The target is a cupin type-2 domain-containing protein from Actinomycetes.

Target sequence: MKYTRSGGQTAPGPADWFTGAVQIDGIRNPDDQSAIGCAHVRFSPGARTAWHHHPKGQTLYVTDGIGLVATREGGVQEIRPGDVVYIEPGEVHWHGATPDRYMAHVAMQEADENGQVVTWLEHVTDEEYGG

Starting binder sequence: RRRRYRLSDQRIRPVSHIGDDFFLYATGKIRDDRSREPRRFGVMYMIDERGKIRVVAVKGELSRSEIRDIRRQNRRELRRLWRELRREHRRRRR

The predicted pose of the binder on its target:
């Protein structure tokens, strides 16, 4: 059993992967025993990910605020606390907060056999964001 | 066939840590011998307490051979930064 007390592990999301202010609290790193990666991610109003995809898919569990999610084929969809979003392996998508409200979610994804969790693409433009 | 890749505009910086695992982000441009135009890349590394380097995230269209070569070329700097970060982390825990 490993216990980690809260605090001391918050990091800003890299600007290469996010627009706006994003804070990331790591929960679990993939290792030799388990491929599970998990983080609690908090988006300031207007903040969002770049377009990206996951080799093993991703599950989001919204914990607070009001968020947005979109795929290349779909429109922008609102997500609320308690909502679950499953993104298929290879499905290019983005997610973030609304323009006027923050959003937080847990993100859960698996590393593939090469240890990779995510491929980041271009930033989401203001036009794409505003839909 | 072994490809030769040239890297330019490289920068590696620490991003965060979780326990004794350190995350470092490398950015730059990559070009093979046959390409006229370099491509931007980003590679996120995780270095564990034993010093094992893993690529956990990438930015841009990178093949497995490109990722492997970027990691090979970054290895010396990654280990230098890891040792420095590890020493600072251990002092703070005393």
């Amino acid at each position: 059993m490993k216990y980690t007390r809260s605090g001391g592990q918050t990091a800003p999301g890299p600007a290469d992967w996010f627009t706006g202010a994003v804070q990331i609290d790591g929960i679990r790193n993939p290792d030799d025993q388990s491929a599970i990666g998990c983080a609690h991610v908090r988006f300031s109003p207007g903040a969002r990910t770049a377009w990206h995809h996951h080799p093993k898919g991703q599950t989001l569990y919204v914990t607070d605020g009001i968020g947005l999610v979109a795929t290349r084929e779909g429109g922008v969809q609102e997500i609320r606390p308690g909502d679950v979003v499953y993104i298929e392996p290879g499905e290019v998508h983005w997610h973030g907060a609304t323009p006027d409200r923050y959003m937080a979610h847990v993100a859960m994804q698996e590393a593939d056999e090469n240890g990779q969790v995510v491929t980041w693409l271009e930033h989401v433009t203001d036009e794409e964001y505003g839909g | 066939r072994r490809r030769r890749y040239r890297l330019s505009d490289q920068r590696i910086r620490p991003v965060s840590h979780i326990g004794d695992d350190f995350f470092l982000y490398a950015t730059g441009k990559i070009r093979d011998d046959r390409s006229r135009e370099p491509r931007r890349f980003g590679v996120m590394y995780m270095i564990d307490e034993r010093g094992k380097i893993r690529v956990v995230a990438v930015k841009g269209e990178l093949s497995r051979s490109e990722i492997r070569d970027i990691r090979r070329q970054n290895r010396r700097e990654l280990r230098r930064l890891w040792r420095e970060l590890r020493r600072e982390h251990r002092r703070r825990r005393r």

All structures and binding effects described here are computed, not measured.

Q: The starting design is the first incumbent, the design to beat. Its M44 rests against target W17, its V58 pairs backbones with target V118 and W120 while touching T119, and its helix residue R64 grazes target N114. Might the M44→L + V58→F + R64→M variant be expected to bind more poorly?

A: Yes, far poorer binding is expected, and the edits are dropped. The variant cannot be placed reliably on the target. A bulky phenylalanine may disturb the paired strands, or leucine may fit the tryptophan badly, but no edit can be singled out.

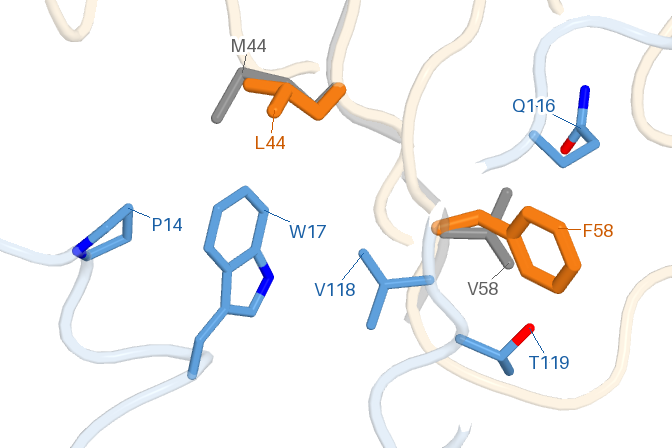
V58→F + M44→L near target W17, V118 and T119, with old side chains gray, new ones orange and target residues blue. In every panel, a dashed line is a polar contact in that particular model; the discussion ignores those that don't recur across predictions.

Q: Binder M44, on strand 4, lies against target W17. Predict the outcome of M44→R alone on complex formation.

A: Complex formation is predicted to be strongly disfavoured, so methionine stays. No dependable bound arrangement emerges. Arginine probably puts a charge where the tryptophan ring needs a snug nonpolar neighbour.

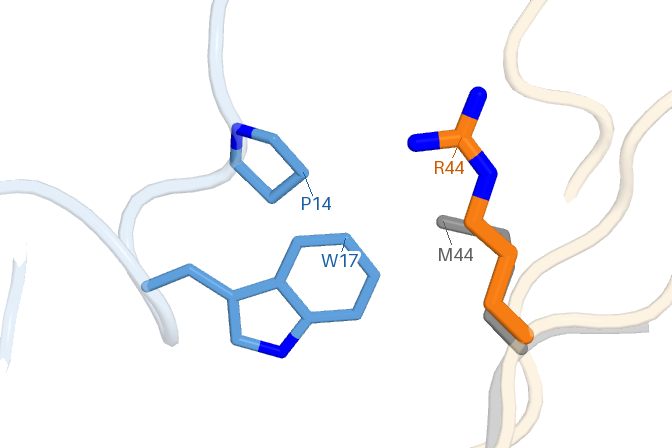
M44→R beside target P14 and W17.

Q: Binder K52, on strand 5, only brushes target D32. Explain what K52→R does to binding.

A: It leaves predicted binding about unchanged and is not kept. Arginine forms a salt bridge with target D32, while the one between binder R40 and target D16 disappears. The two changes may cancel, or neither may matter much.

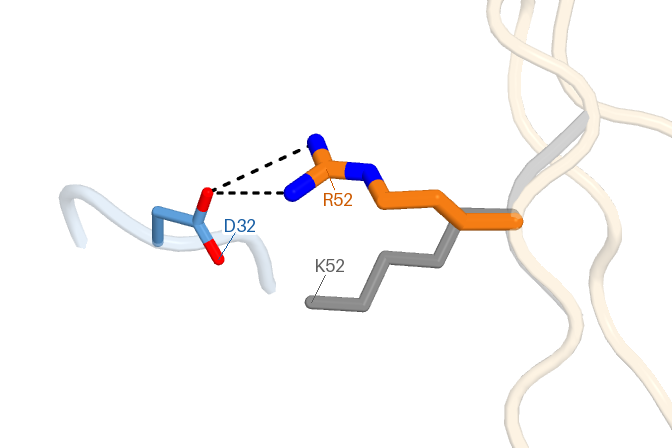
K52→R beside target D32.

Q: Binder V55, on strand 5, skims target loop residues N114, G115 and Q116. Rank V55→Y against the incumbent: which binds more strongly?

A: The incumbent is predicted to bind more strongly and stays. Tyrosine settles against target Q116, and binder R40 loses its bridge to target D16. Despite the added contact, the large ring may be awkward to accommodate beside this loop.

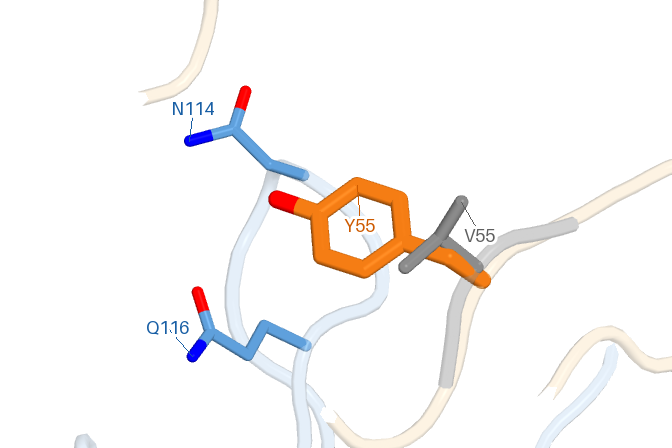
V55→Y beside target N114 and Q116.

Q: Binder M44 meets target W17 with a long, flexible side chain. Might the M44→V variant be expected to bind more poorly?

A: Yes, poorer binding is expected, and the edit is dropped. Valine still touches target W17, but binder A57 no longer does. Target D16 gains a salt bridge with binder R13 while losing its bonds to binder Y25 and R40. The shorter, branched side chain seems to unsettle the fit around this target loop.

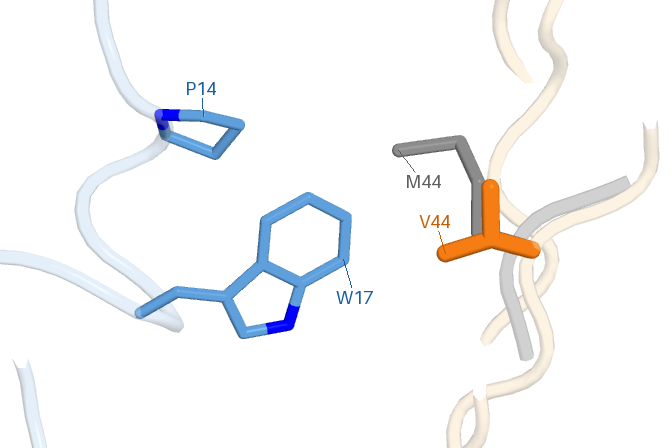
M44→V beside target P14 and W17.

Q: Binder M46, on strand 4, leans on target N29. Predict the outcome of M46→L on complex formation.

A: Complex formation is predicted to be favoured, and this variant becomes the incumbent. Leucine keeps the contact with target N29, perhaps fitting it with less flexibility to give up. Binder R40 loses its bridge to target D16 here too, which suggests that this bridge is dispensable.

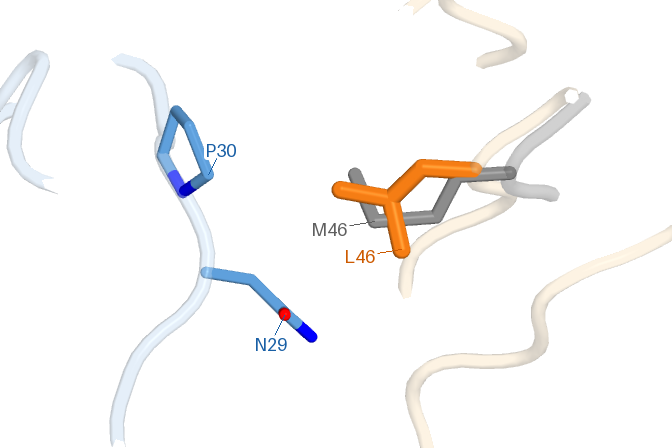
M46→L beside target N29 and P30.

Q: Binder H17, on strand 2, makes glancing contact with target Q9. Explain what H17→R does to binding.

A: It leaves computed binding much the same, so histidine remains. Arginine merely grazes target G8 and Q9, apparently finding no partner for its charge.

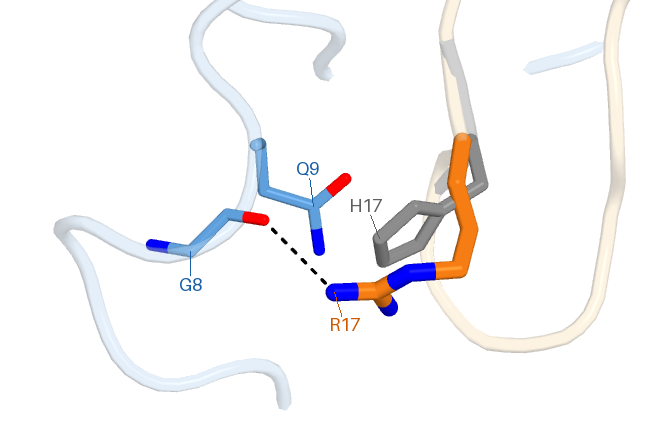
H17→R beside target G8 and Q9.

Q: Binder V56, on strand 5, shares a backbone hydrogen bond with target V117. Which binds more strongly, the V56→I variant or the incumbent?

A: Neither; they look equivalent in the prediction, and valine stays. Isoleucine preserves the bond, probably because both residues are β-branched and well suited to a strand.

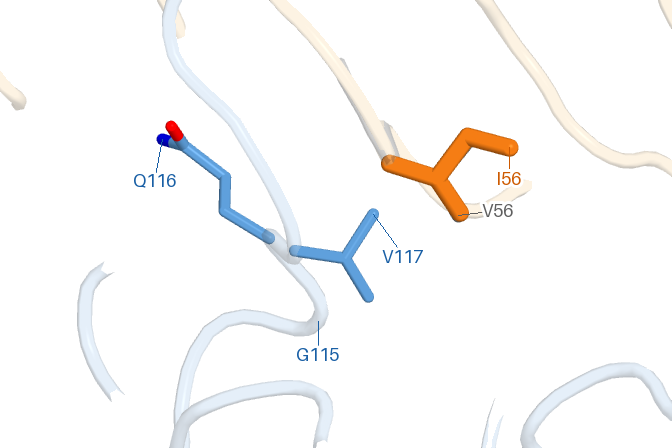
V56→I beside target G115, Q116 and V117.

Q: Binder E61, in the loop after strand 5, has no lasting contact with the target. Might the E61→L variant be expected to bind more poorly?

A: Yes, poorer binding is expected, so glutamate is retained. Leucine only just reaches target L121, and the contacts do not explain the decline.

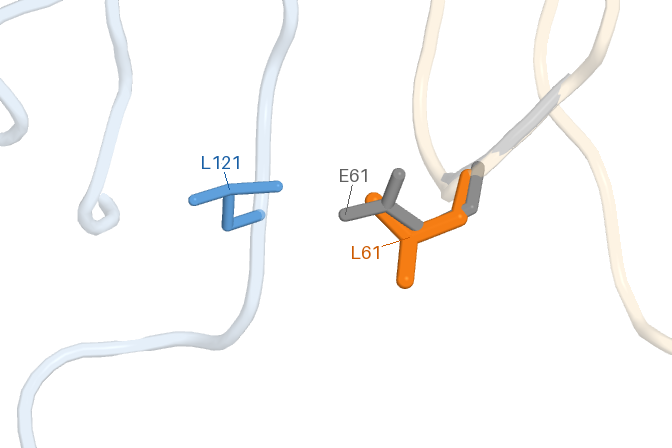
E61→L beside target L121.

Q: With L46 now in the binder, its M44 still rests on target W17. Predict the outcome of M44→V on complex formation in this setting.

A: Complex formation is again predicted to be disfavoured, and the incumbent stands. As before, valine touches target W17 while binder A57 loses contact with it. Methionine may hold the ring where both binder residues can reach it.

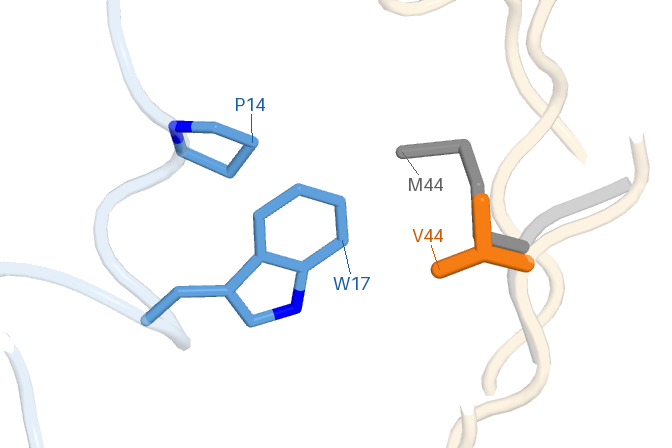
M44→V with target P14 and W17 alongside.

Q: Binder V58, on strand 5, sits against target Q116 and T119 and pairs backbones with target V118 and W120. Explain what V58→T does to binding.

A: It enhances predicted binding and joins L46 in the incumbent. Threonine keeps the backbone bonds and adds a hydrogen bond to target Q116. Nearby, binder K59 gains contact with target D16, and binder E61 hydrogen-bonds to target H53 and touches L121. Threonine offers valine's shape with a hydroxyl, which likely suits these polar surroundings.

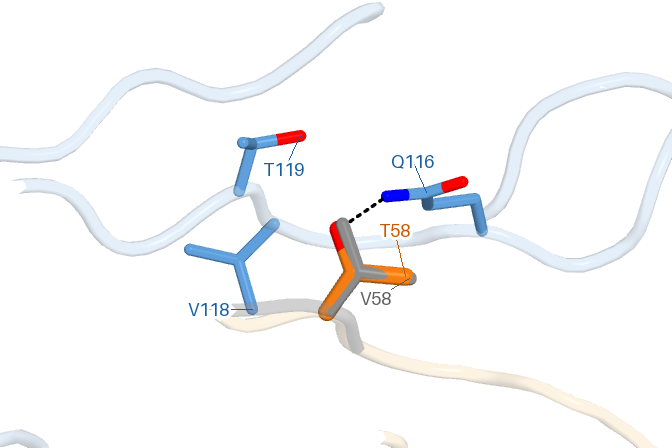
V58→T beside target Q116, V118 and T119.

Q: Binder I18, on strand 2, touches target G26, binder L46 touches target N29, and binder T58 bonds to target Q116, V118 and W120. Rank I18→F + L46→R + T58→V against the incumbent.

A: The incumbent is predicted to bind more strongly and is retained. Phenylalanine spreads over target Q9 and G26 through N29, and arginine adds a hydrogen bond to the backbone of target P30. However, valine gives up the bond to target Q116, and binder K52, R54 and V56 lose contacts with target D32, D31 and V118, respectively. Replacing two previously helpful residues may outweigh anything the ring adds.

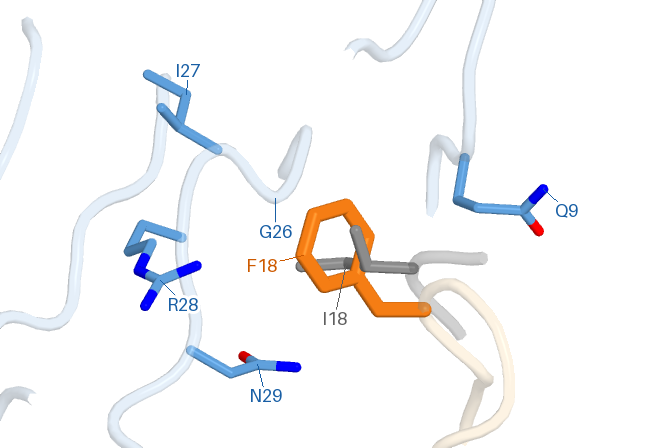
I18→F beside target Q9 and G26 through N29.

Q: Binder loop residue E49 grazes target K2, binder E61 engages target H53 and L121, and binder R64 lies against target N114. Might the E49→K + E61→P + R64→M variant be expected to bind more poorly?

A: Yes, much poorer binding is expected, and the edits are discarded. Lysine finds no steady partner, and methionine still touches target N114. Proline loses the bond to target H53 and only skims T119 and L121, while binder T58 loses its bond to target Q116. Rigid proline may distort the loop, though its effect is not isolated.

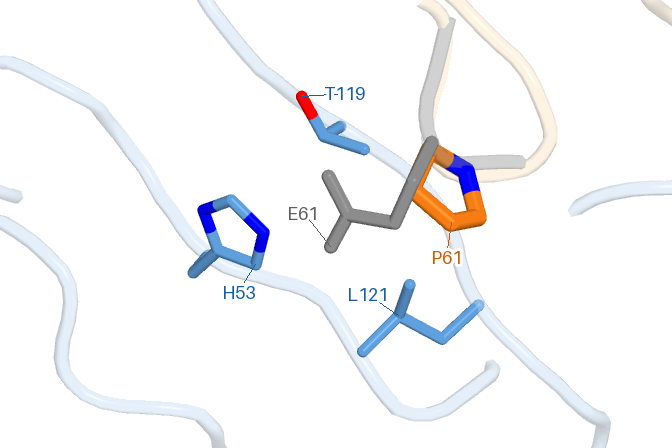
E61→P beside target H53, T119 and L121.

Q: Binder R54, on strand 5, touches target D31 and forms a salt bridge with D32. Binder V56 pairs backbones with target V117 and V118, and binder E61 meets target H53 and L121. Predict the outcome of R54→M + V56→Y + E61→L on complex formation.

A: Complex formation is predicted to be heavily disfavoured, so nothing carries forward. Tyrosine lies against target P30 and V117, and leucine against target L121, but the edited positions lose their bonds to target D32, V118 and H53. Binder K59 also slips off target D16. The new packing probably cannot repay the lost polar interactions.

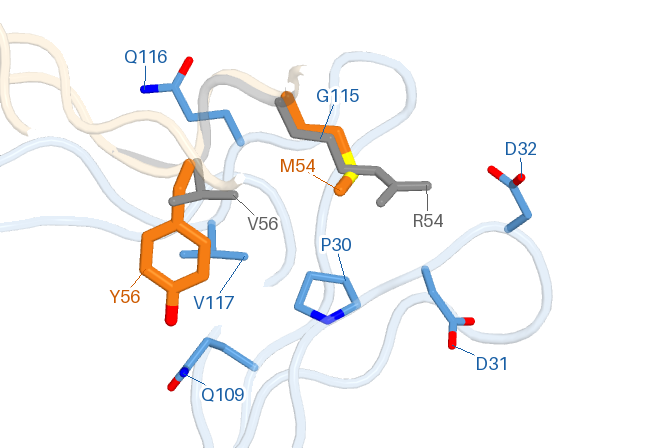
V56→Y + R54→M near target P30, D31, D32 and V117.

Q: Binder R13, on strand 2, has no steady target partner, and binder I18 touches target G26. Binder K59, ending strand 5, hydrogen-bonds to the backbones of target D16 and L121 and lies against D16 and W120. Explain what R13→K + I18→V + K59→D does to binding.

A: It severely impairs predicted binding and is not kept. Binder K13 stays unengaged and V18 touches target G26 and N29, but D59 places a negative charge near target D16. Binder Y25 loses a hydrogen bond to target W17, and binder E61 loses contact with target L121. Repulsion and the missing lysine contacts are plausible causes, although the other edits may contribute.

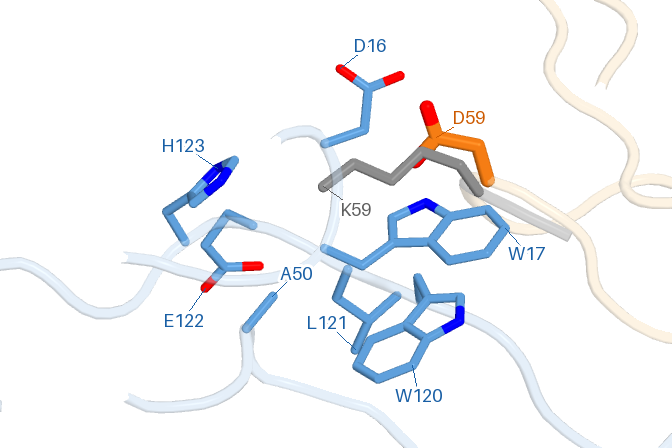
K59→D near target D16, W17, W120 and L121.

Q: Binder I18 touches target G26, binder loop residue G19 makes no steady contact, and binder R64 rests on target N114. Rank I18→L + G19→D + R64→Q against the incumbent.

A: The variant appears stronger in the prediction and becomes the incumbent. Leucine covers target Q9, G26, I27 and R28. Aspartate touches and hydrogen-bonds to target T4, while its backbone bonds to target Q9. Glutamine stays on target N114 and bonds to Q116, as binder T58 gives up its own bond there. The broader interface probably helps, but the credit cannot be divided among the edits.

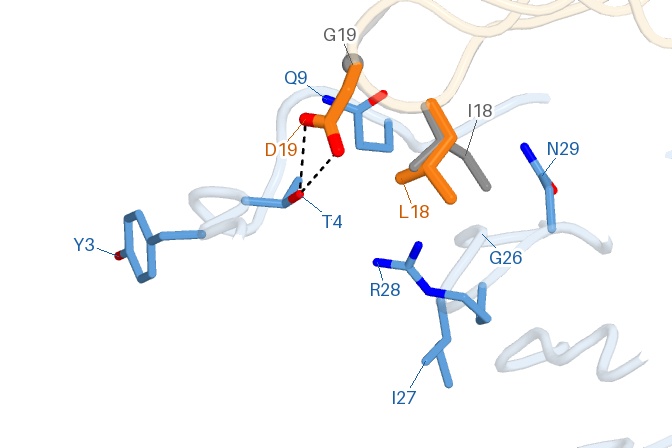
I18→L + G19→D near target T4, Q9 and G26 through N29.

Q: Binder K59 reaches the backbones of target D16 and L121 and lies along target W120. Might the K59→V variant be expected to bind more poorly?

A: Yes, poorer binding is expected, and lysine stays. Valine makes only faint contact with target W17 and W120. It introduces no repulsion, so lysine's reach and hydrogen-bonding amino group seem valuable in themselves.

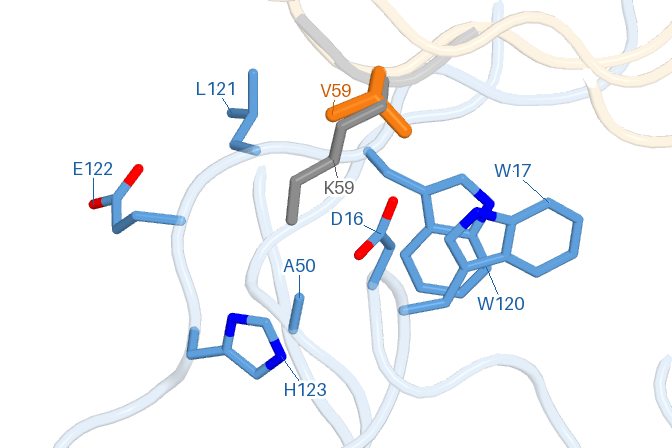
K59→V near target D16, W17, W120 and L121.

Q: In the incumbent, K52 now forms a salt bridge with target D32. Predict the outcome of K52→H on complex formation.

A: It is predicted to leave complex formation essentially unaffected and is not adopted. Histidine has no steady target contact. The lost bridge may matter little because binder R54 also pairs with target D32.

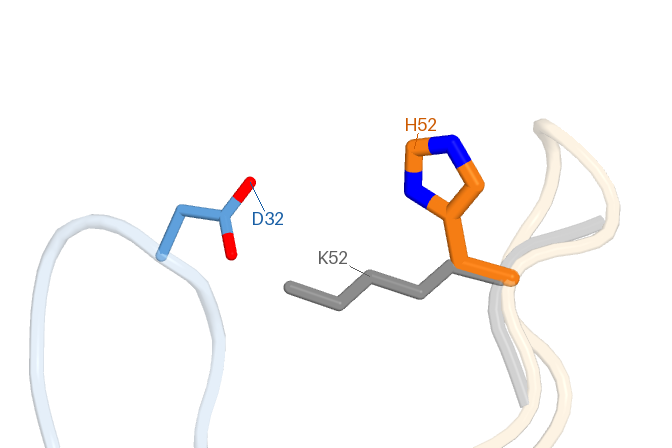
K52→H beside target D32.

Q: Binder H17 lightly brushes target G8 and Q9. Explain what H17→S does to binding.

A: It leaves modelled binding about unchanged, and the incumbent stands. Serine just grazes target Q9. With histidine, arginine and serine faring alike, this side chain probably contributes little.

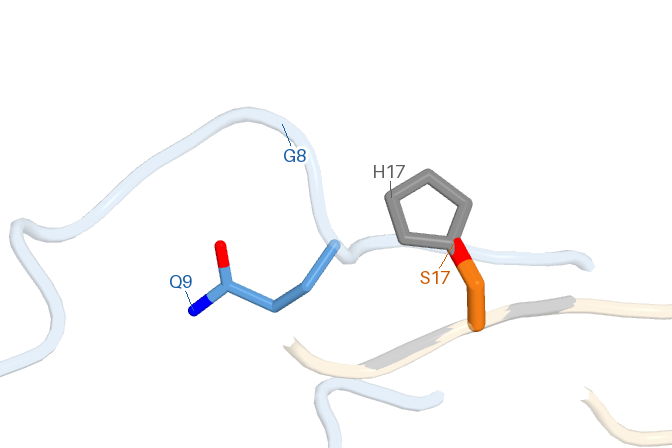
H17→S beside target G8 and Q9.

The best design overall carries I18→L + G19→D + M46→L + V58→T + R64→Q. It is predicted to bind far better than the starting design, with a confidently modelled interface.

Final binder sequence: RRRRYRLSDQRIRPVSHLDDDFFLYATGKIRDDRSREPRRFGVMYLIDERGKIRVVATKGELSQSEIRDIRRQNRRELRRLWRELRREHRRRRR

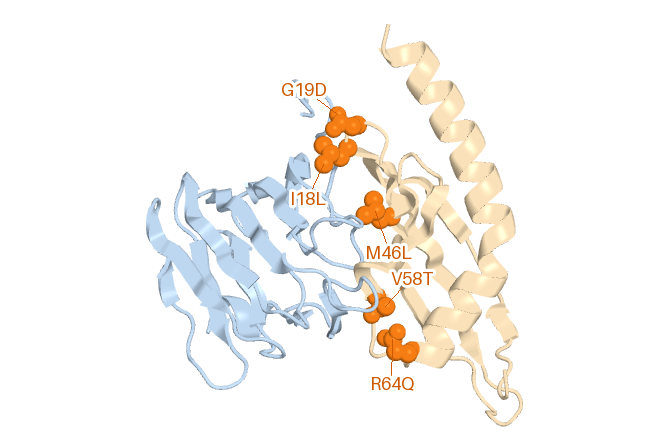
The whole final complex, with the target pale blue, the binder pale orange and side chains that differ from the start as orange spheres.

Against this target, the predictions favour a binder whose V56, T58 and G60 pair backbones with target V117, V118 and W120. Compact β-branched side chains suit this stretch: valine or isoleucine at 56, and threonine over valine at 58. The target's D16 and W17 are held by binder Y25, M44, A57 and K59, with flexible, nonpolar methionine at 44 and long, positive lysine at 59 beating every replacement tried.

Around that core, the predictions favour binder L46 against target N29 and binder E61 near target H53, with binder R54 supplying a positive partner for target D32. Nonpolar L18 and hydrogen-bonding D19 and Q64 improve the binder as a set, while its positions 17 and 52 tolerate the changes tried.

The predictions argue against arginine or valine at binder position 44, tyrosine at 55, a short side chain at 59 and leucine at 61. Aromatic rings at 56 or 58, a negative charge at 59 and proline at 61 also look risky, though they appear only in combined edits.